Editing an antibody Fv against a bacterial acetyltransferase

The target is ribosomal-protein-alanine N-acetyltransferase from Pseudomonadota.

Target sequence: MTRTVSPFWPLDWWSAWWDAWGSVPYVAPLRDAGQASDLEKLHATAFARPWAAHEFERMLCERSIEAHALRRGNALLGFVLSRKAVDEAEILTIVLAPSARGGGHSHRLLREHLNALAYAGIRTVHLEVDEGNTPALKLYTRHGFLKVGERKGYYPLPDGSRATALTMSATLS

Starting antibody: VH: QVQLVQSGAEVKKPGASVKVSCKAFGYTSTDSSIHWVRQAPGQGLEWVGWIIPGNGYTNYAQKFQGRVTMTRDTSISTAYMELSRLRSDDTAVYYCARSERPYTGFDIWGQGTMVTVSS VL: DIQMTQSPSSVSASVGDRVTIACRASESVHVALNWYQQRPGKAPQLLIYAADDLQSGVPSRFSGSGSGTDFTLTINSLQPEDFATYYCQQTNSTPLTFGGGTKLEIK

This is the structural model for those sequences.
């Protein structure tokens, strides 16, 4: 993305320029365990306790894992992983690159992921989320997740306090 | 172009049942959810439940559990709500409404079906 | 069940005014809050979902705000066609519940 302008141009300006001339973002299945290092790097931009590359490598080899990537050209802009069991699935993680946040991309990624789960016969999708994570709550609410439980003090926060985890569920069409 | 069309008004006696239909036009009915919402005269909106036409799954508000049955016929893109053991306080306009998934916004509404329960 | 309380129950305003309608939930619904408009004799129409997201085709003079228990629908530059009753709805837990409605009358 930034190889041609890195030493002399603001990254944000150059990214906007190339994006305007470049490819439309797309969502595709993510099955290549060789990308685990890229997933770790992207996961670390969004989570205080990011997963290690070997964990992503292991998961991508599991038949029960459904995963999708958001890309523009060869650039990885985000990904989502779920674990399937019978007709249920759990979203294990979803992340977008900082440059891709706020442009409706998280909705596209999640919509395509949920549609693929529904096509595969999944009827119910579960997740856990920090109740203070308003961007994630808006994303999930827009996609039909409702609260089904909570765990007080589940998430440690950077400031040493602890947040409530919400357990949410969506019924797929 | 996208619309839900409901069956006509019904007048029933207490103790009877009513079955209201909701036919979908302009979209694939198996890709979404249908909610039923009622509104007593001069009153607000009350959620009855939902059905997913694609798989037949339902969820009913507890208040209606045991008296309401939601079904569908995908060959004619039609959802149904049947309410039994009618009481005078079941008098209301019954709306069907579409949502992409059960707990998303209700973006398309039928015109409503008046059900009057009187002795 | 989560009770949704709307205020005021009715409001009179003039064309061009800014109108604010409040909705309060009996417990947190986070951002799972929709707004509907119902014109007399018509079915409701979705205006706002997820607290502040505008439904496609809804005029930009409508906006939503809030999270948790307190939510607001705002209509900027009121138009004659905005005469209607407005309902909030929570989708955080079943049963899905609506507020009692706010009737907006144009002076």
């Amino acid at each position: 993305m930034t190889r041609t302008v890195s030493p002399f141009w603001p990254l944000d300006w150059w990214s906007a320029w190339w994006d305007a001339w470049g490819s439309v973002p797309y969502v595709a299945p993510l099955r290549d365990a060789g990308q685990a290092s890229d997933l770790e790097k992207l996961h670390a931009t969004a989570f205080a306790r990011p997963w290690a590359a070997h964990e992503f490598e292991r998961m991508l080899c599991e038949r029960s894992i459904e995963a999708h990537a958001l890309r523009r050209g060869n650039a990885l802009l985000g990904f989502v992983l779920s674990r399937k069991a019978v007709d249920e699935a759990e979203i294990l993680t979803i992340v977008l690159a900082p440059s891709a946040r706020g442009g409706g991309h998280s909705h596209r990624l999640l919509r395509e992921h949920l549609n693929a789960l529904a096509y595969a016969g999944i009827r119910t999708v579960h997740l856990e989320v920090d109740e203070g994570n308003t961007p994630a709550l808006k994303l999930y609410t827009r996609h039909g997740f409702l609260k089904v439980g909570e765990r007080k003090g589940y998430y440690p926060l950077p400031d040493g306090s602890r947040a409530t985890a919400l357990t949410m569920s969506a019924t797929l069409s | 172009q996208v619309q839900l069309v409901q069956s006509g008004a019904e007048v029933k006696k207490p103790g009877a049942s009513v079955k209201v239909s909701c036919k979908a036009f302009g979209y694939t009915s198996t890709d979404s959810s249908i909610h039923w919402v009622r509104q007593a005269p001069g009153q607000g909106l009350e959620w009855v439940g939902w059905i997913i036409p694609g798989n037949g799954y339902t969820n009913y508000a507890q208040k209606f559990q045991g008296r309401v049955t939601m079904t569908r016929d995908t060959s004619i893109s039609t959802a149904y709500m049947e309410l039994s053991r009618l009481r005078s306080d079941d008098t209301a306009v019954y709306y069907c409404a579409r949502s992409e998934r059960p707990y998303t916004g209700f973006d398309i509404w039928g015109q409503g079906t008046m059900v009057t329960v009187s002795s | 069940d989560i009770q949704m309380t709307q205020s005021p129950s009715s409001v009179s305003a003039s064309v061009g005014d800014r109108v604010t309608i409040a909705c309060r939930a009996s417990e947190s619904v986070h951002v799972a809050l929709n707004w509907y408009q119902q014109r007399p004799g018509k079915a409701p129409q979705l205006l706002i979902y997820a607290a502040d997201d505008l439904q496609s085709g809804v005029p930009s003079r409508f906006s939503g705000s809030g999270s948790g228990t307190d939510f607001t629908l705002t209509i900027n530059s009121l138009q004659p066609e905005d005469f209607a009753t407005y309902y909030c709805q929570q989708t955080n837990s079943t049963p899905l519940t609506f507020g009692g409605g706010t009737k907006l009358e144009i002076k």

All structures and binding outcomes here are computational estimates, and none has been measured.

What follows from R to Y at position H:101 together with A to H at position L:50? The variant is a far poorer predicted binder than the starting design, which remains the baseline. (H: and L: mark the heavy and light chains, each numbered sequentially; residues without a prefix belong to the target.) H:R101 sits near the like-charged R111, but also rests against L114 and hydrogen-bonds to N115. L:A50 grazes K138, T141 and R142. The edited antibody cannot be placed reliably, and neither edit can be blamed alone.

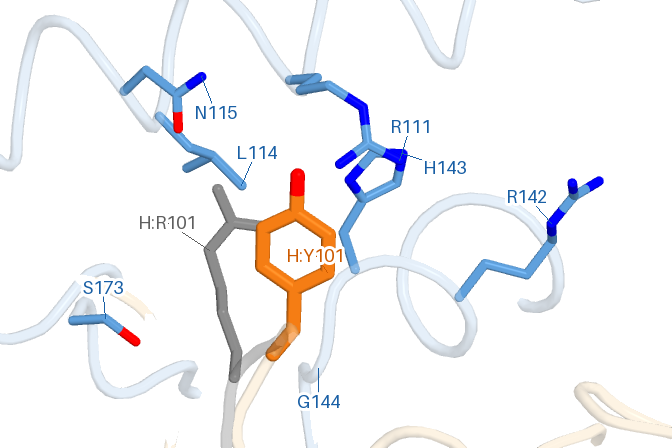
R to Y at position H:101, laid onto the baseline pose near R111, L114 and N115, with the old side chain gray, the new one orange and target residues blue. Only one of the repeated predictions is pictured each time, with dashes for its possible hydrogen bonds; the text goes by what most predictions agree on, which may be fewer bonds.

How does N to D at position L:92 fare? Predicted affinity is essentially unchanged, and the baseline stays. This CDR-L3 residue keeps its backbone-to-backbone hydrogen bond with K147, while packing against that lysine gives way to a salt bridge. The charge pair may only just repay the cost of shedding water.

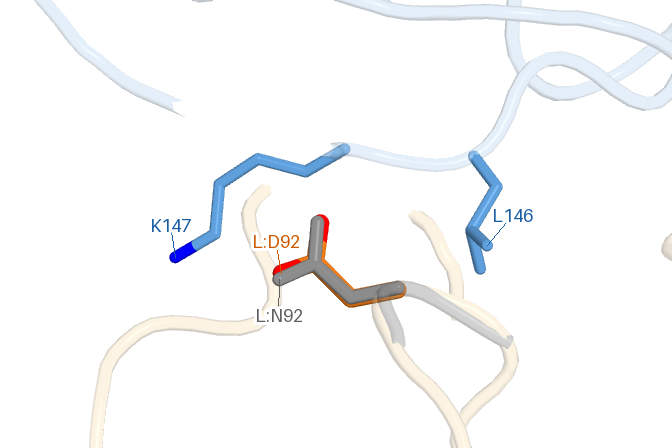
N to D at position L:92, beside L146 and K147.

What about A to D at position L:50? It is predicted to be very harmful. An acid might seem to suit nearby K138 and R142, which the alanine only brushes, yet no dependable complex emerges. Space may be tight here, and CDR-L2 already pairs with those charges through L:D52 and L:D53.

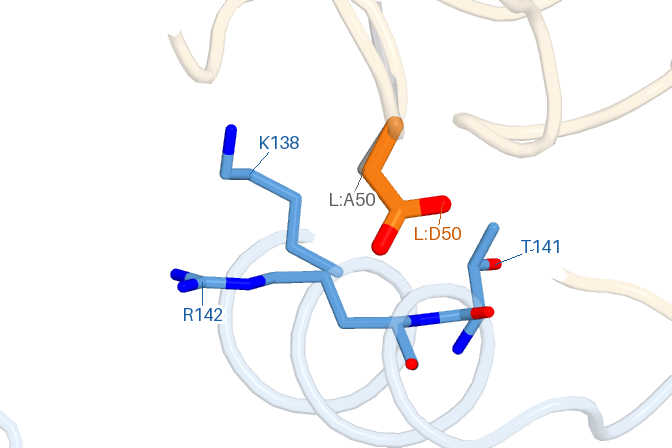
A to D at position L:50, laid onto the baseline pose near K138, T141 and R142.

Where does S to M at position H:32, with I to W at position H:52, leave the design? It comes out far behind in the prediction. Both original residues meet the terminal S173, the serine lightly and the isoleucine more closely. The larger pair has no trustworthy placement, perhaps because one or both crowd the end of the target chain.

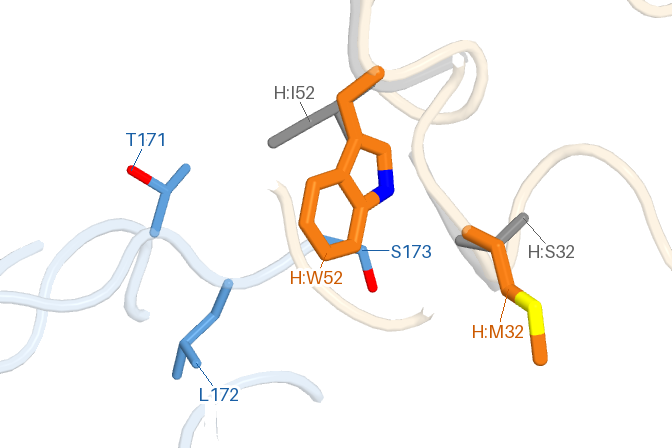
S to M at position H:32 and I to W at position H:52, near T171, L172 and S173.

What does H to F at position L:30 do? Predicted affinity increases, and this variant becomes the baseline. The histidine in CDR-L1 lies against L137 and L166, whereas phenylalanine lies against K147 and L166. A nonpolar ring plausibly suits the leucine and the lysine's hydrocarbon stem better.

Contacts shift elsewhere too, so the gain may not be purely local. H:R101 trades L114 for L172 and gains hydrogen bonds to H143, including its backbone. L:V31 leaves L137, and L:N92 loses its backbone bond to K147.

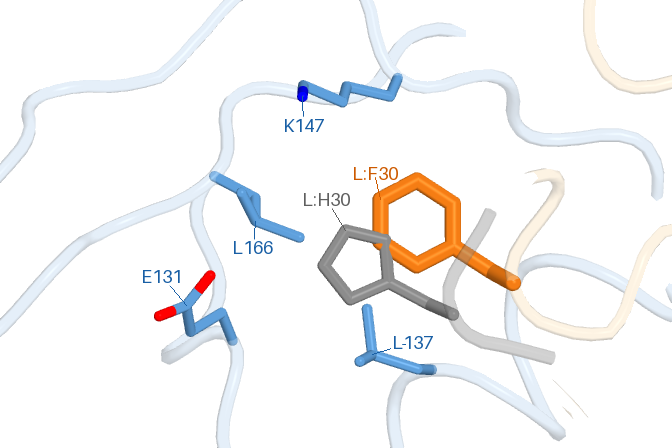
H to F at position L:30, among E131, L137, K147 and L166.

How do I to R at position H:52 and P to M at position H:102 work together? The variant is much less likely to bind, by the model. The isoleucine and proline sit against S173 and T171 respectively, and their replacements yield no convincing arrangement. Added charge or a loosened CDR-H3 could be responsible, but the pairing cannot separate them.

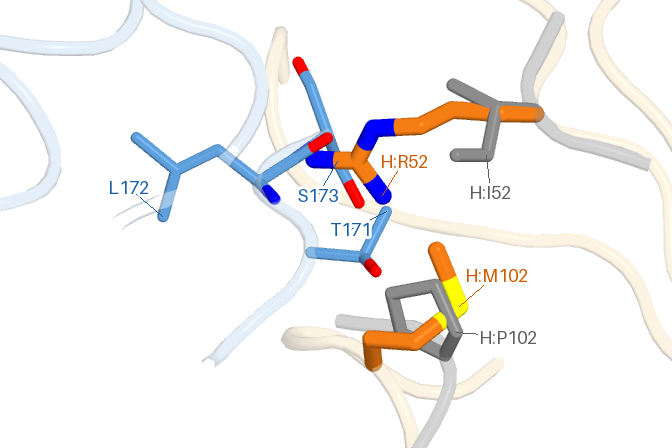
I to R at position H:52 and P to M at position H:102, laid onto the baseline pose near T171, L172 and S173.

What comes of G to P at position H:105 with T to S at position L:94? This is a better predicted binder, and both edits join the baseline. Neither position touches the target consistently before or after, although H:E100 now packs against its salt-bridge partner R111. Proline may steady CDR-H3, but the contacts do not establish which edit helps.

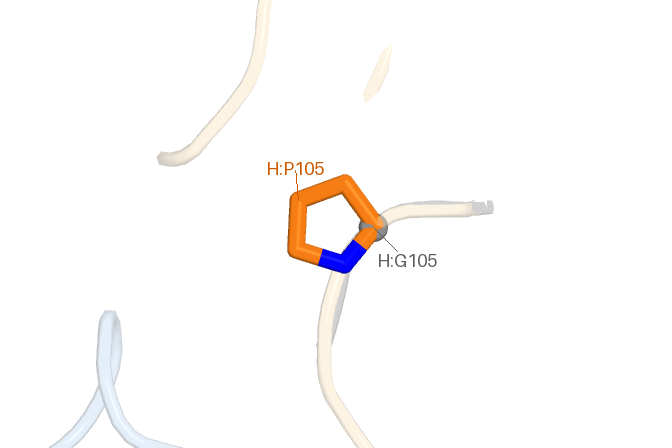
G to P at position H:105, with no target residue close enough to draw.

And S to P at position H:32? Predicted affinity decreases sharply. The serine's faint touch on S173 disappears, along with the hydrogen bond from H:S33 to S173 and the packing of H:E100 on R111 and H:R101 on H143. L:V31 does regain L137. Proline restricts the backbone and lacks an amide hydrogen, so it may distort CDR-H1 and disturb the neighbouring loop.

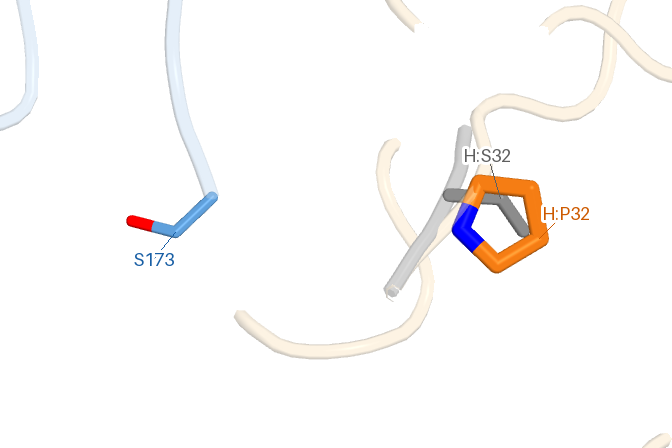
S to P at position H:32, near S173.

What happens with E to L at position H:100 plus P to N at position H:102? The pair is predicted to be very harmful, leaving the binding geometry uncertain. In the baseline, the glutamate forms a salt bridge with R111 and a backbone hydrogen bond to S173, while the proline meets T171. Leucine cannot supply that charge pair, though losing the proline could matter as much.

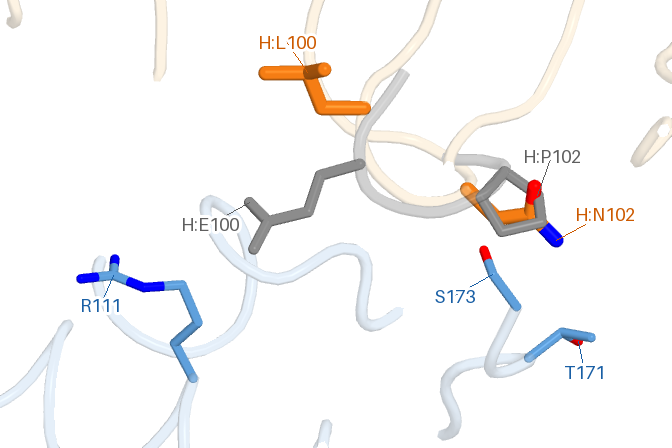
E to L at position H:100 and P to N at position H:102, near R111, T171 and S173.

How does the design respond to T to Q at position H:104 with N to D at position L:92? It falls far behind in the prediction, with no reliable complex. In the baseline, H:T104 leans on H143 and L:N92 skims L146. The light-chain edit appears harmless alone, which casts suspicion on the longer glutamine, but that comparison comes from an earlier baseline.

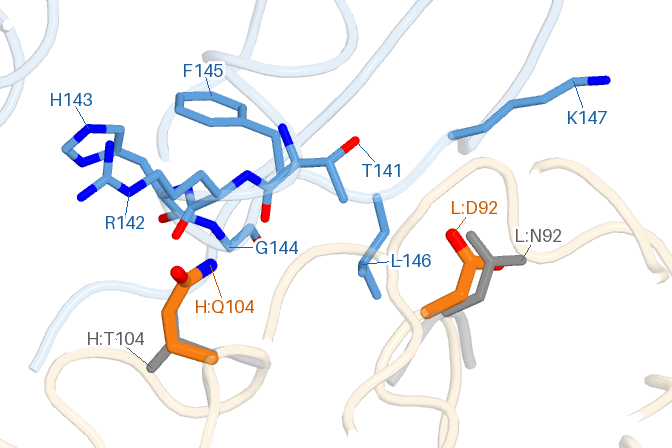
T to Q at position H:104 and N to D at position L:92, laid onto the baseline pose near H143, L146 and K147.

What of T to I at position H:104 alongside A to P at position L:32? This variant is a far poorer predicted binder, and its contacts cannot be read with confidence. Isoleucine keeps threonine's branching beside H143 but drops its hydroxyl and adds bulk. Proline constrains CDR-L1 where alanine just reaches T141. Either change could account for the loss.

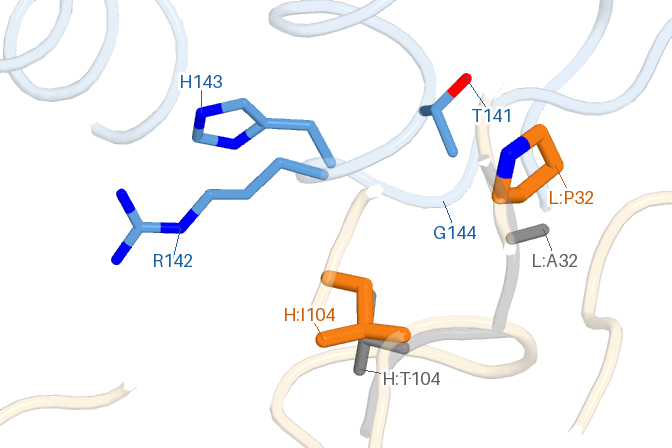
T to I at position H:104 and A to P at position L:32, near T141, R142 and H143.

Does V to D at position L:31 help or hurt? By the model, it makes binding much less likely. Valine nestles against K138 and T141, and aspartate gives no credible pose despite the nearby positive charge. The site probably calls for nonpolar packing, where a partly buried acid would be costly.

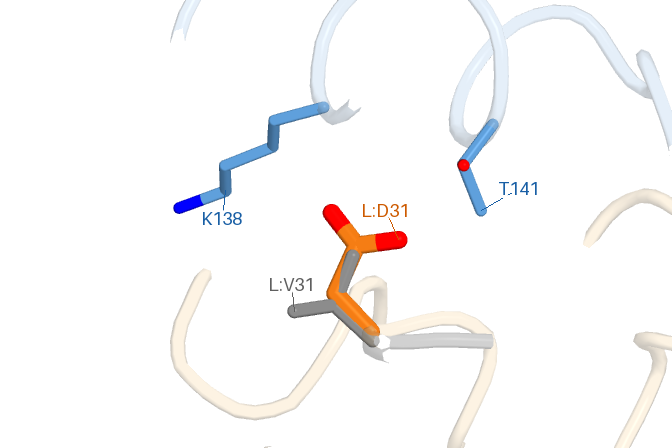
V to D at position L:31, laid onto the baseline pose beside K138 and T141.

What is the effect of A to R at position L:50? Predicted affinity decreases steeply. Alanine makes only glancing contact with K138, and the arginine variant finds no well-defined fit. Repulsion from K138 and R142 is possible, but aspartate also fares badly here, so limited room is the simpler inference.

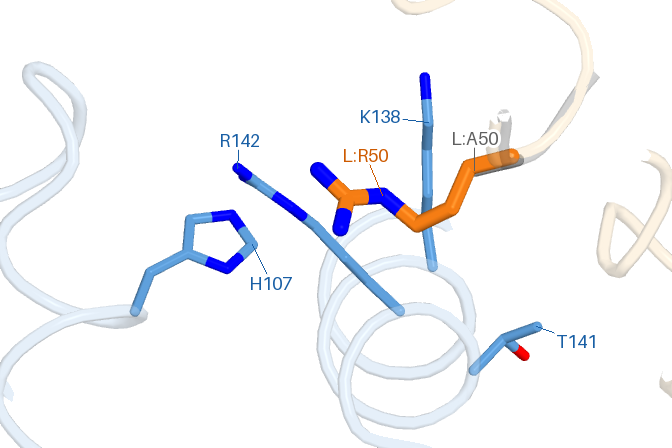
A to R at position L:50, laid onto the baseline pose near H107, K138, T141 and R142.

How does P to L at position H:102 fare alone? It is predicted to be strongly harmful. Proline rests on T171, and leucine, though also nonpolar, leaves the complex unresolved. All three variants that replace this proline fall far behind, and this one isolates the position, suggesting that the compact ring or its hold on the backbone matters.

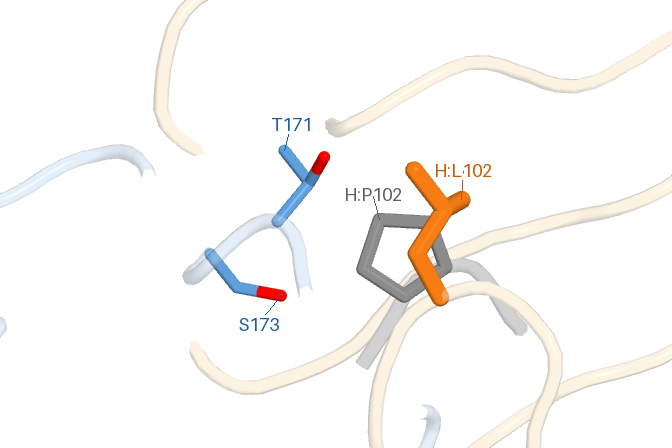
P to L at position H:102, near T171 and S173.

What does S to T at position H:99 bring? It comes out ahead in the prediction and is carried forward. Neither side chain holds a lasting contact with the target, but elsewhere H:P105 now meets R142, L:A32 meets T141, and L:V31 exchanges T141 for L137. The H:S33 bond to S173 and the packing of H:R101 on H143 are lost, so neither seems essential. Threonine's branch may act indirectly by adjusting the base of CDR-H3.

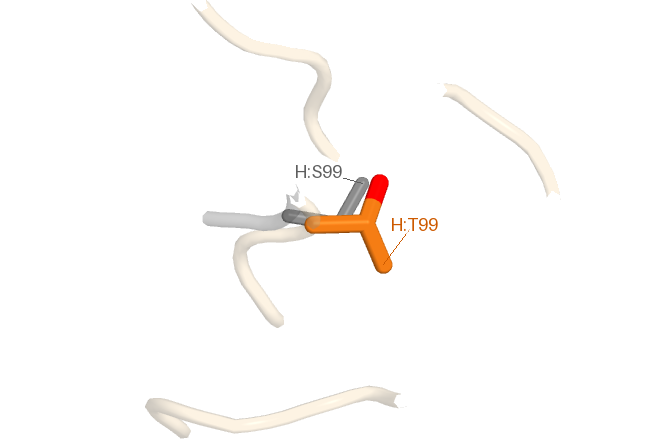
S to T at position H:99, with no target residue close enough to draw.

The best design overall is a far better predicted binder than the start, with a confidently modelled interface. It carries H to F at position L:30, T to S at position L:94, S to T at position H:99 and G to P at position H:105.

Final antibody: VH: QVQLVQSGAEVKKPGASVKVSCKAFGYTSTDSSIHWVRQAPGQGLEWVGWIIPGNGYTNYAQKFQGRVTMTRDTSISTAYMELSRLRSDDTAVYYCARTERPYTPFDIWGQGTMVTVSS VL: DIQMTQSPSSVSASVGDRVTIACRASESVFVALNWYQQRPGKAPQLLIYAADDLQSGVPSRFSGSGSGTDFTLTINSLQPEDFATYYCQQTNSSPLTFGGGTKLEIK

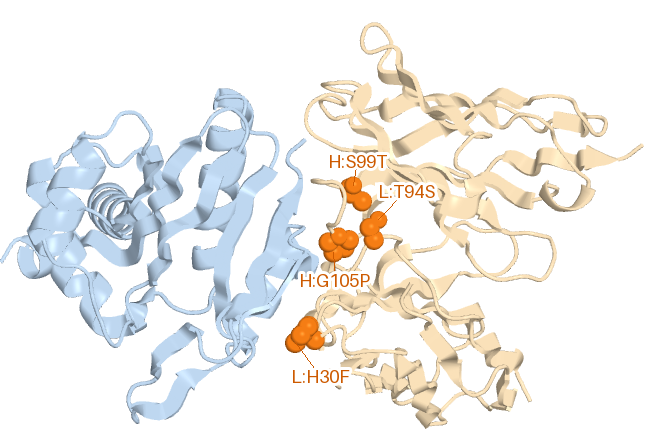
The whole final complex, with the target pale blue, the binder pale orange and side chains that differ from the start as orange spheres.

For this target, the predictions favor a CDR-H3 that keeps its shape and its chemistry. That means an acid at H:100 to pair with R111 and R142, and an arginine at H:101 that hydrogen-bonds to H143 while lying against L114 and L172. Proline at H:102 covers T171, the aromatic H:Y103 covers G144 and L146, and the compact H:T104 and H:P105 meet H143 and R142, with apparent support from H:T99. From CDR-H2, H:I52 contacts S173 and H:Y57 hydrogen-bonds to R123.

On the light chain, they favor a nonpolar ring at L:30 against L137, K147 and L166, with small nonpolar residues at L:31, L:32 and L:50 along the helix bearing K138 and T141. The acids L:D52 and L:D53 pair with K138, L:Y49 lies against R142, and L:92 bonds to K147 through its backbone. Several of these roles rest on modelled contacts alone, with no isolated edit to test them.

The predictions argue against larger, charged residues at L:50, an acid at L:31, proline at H:32 and replacing the proline at H:102. Paired edits also suggest caution with added bulk at H:52 and H:104. An opposite charge nearby on the target is not, by itself, a reason to expect a gain.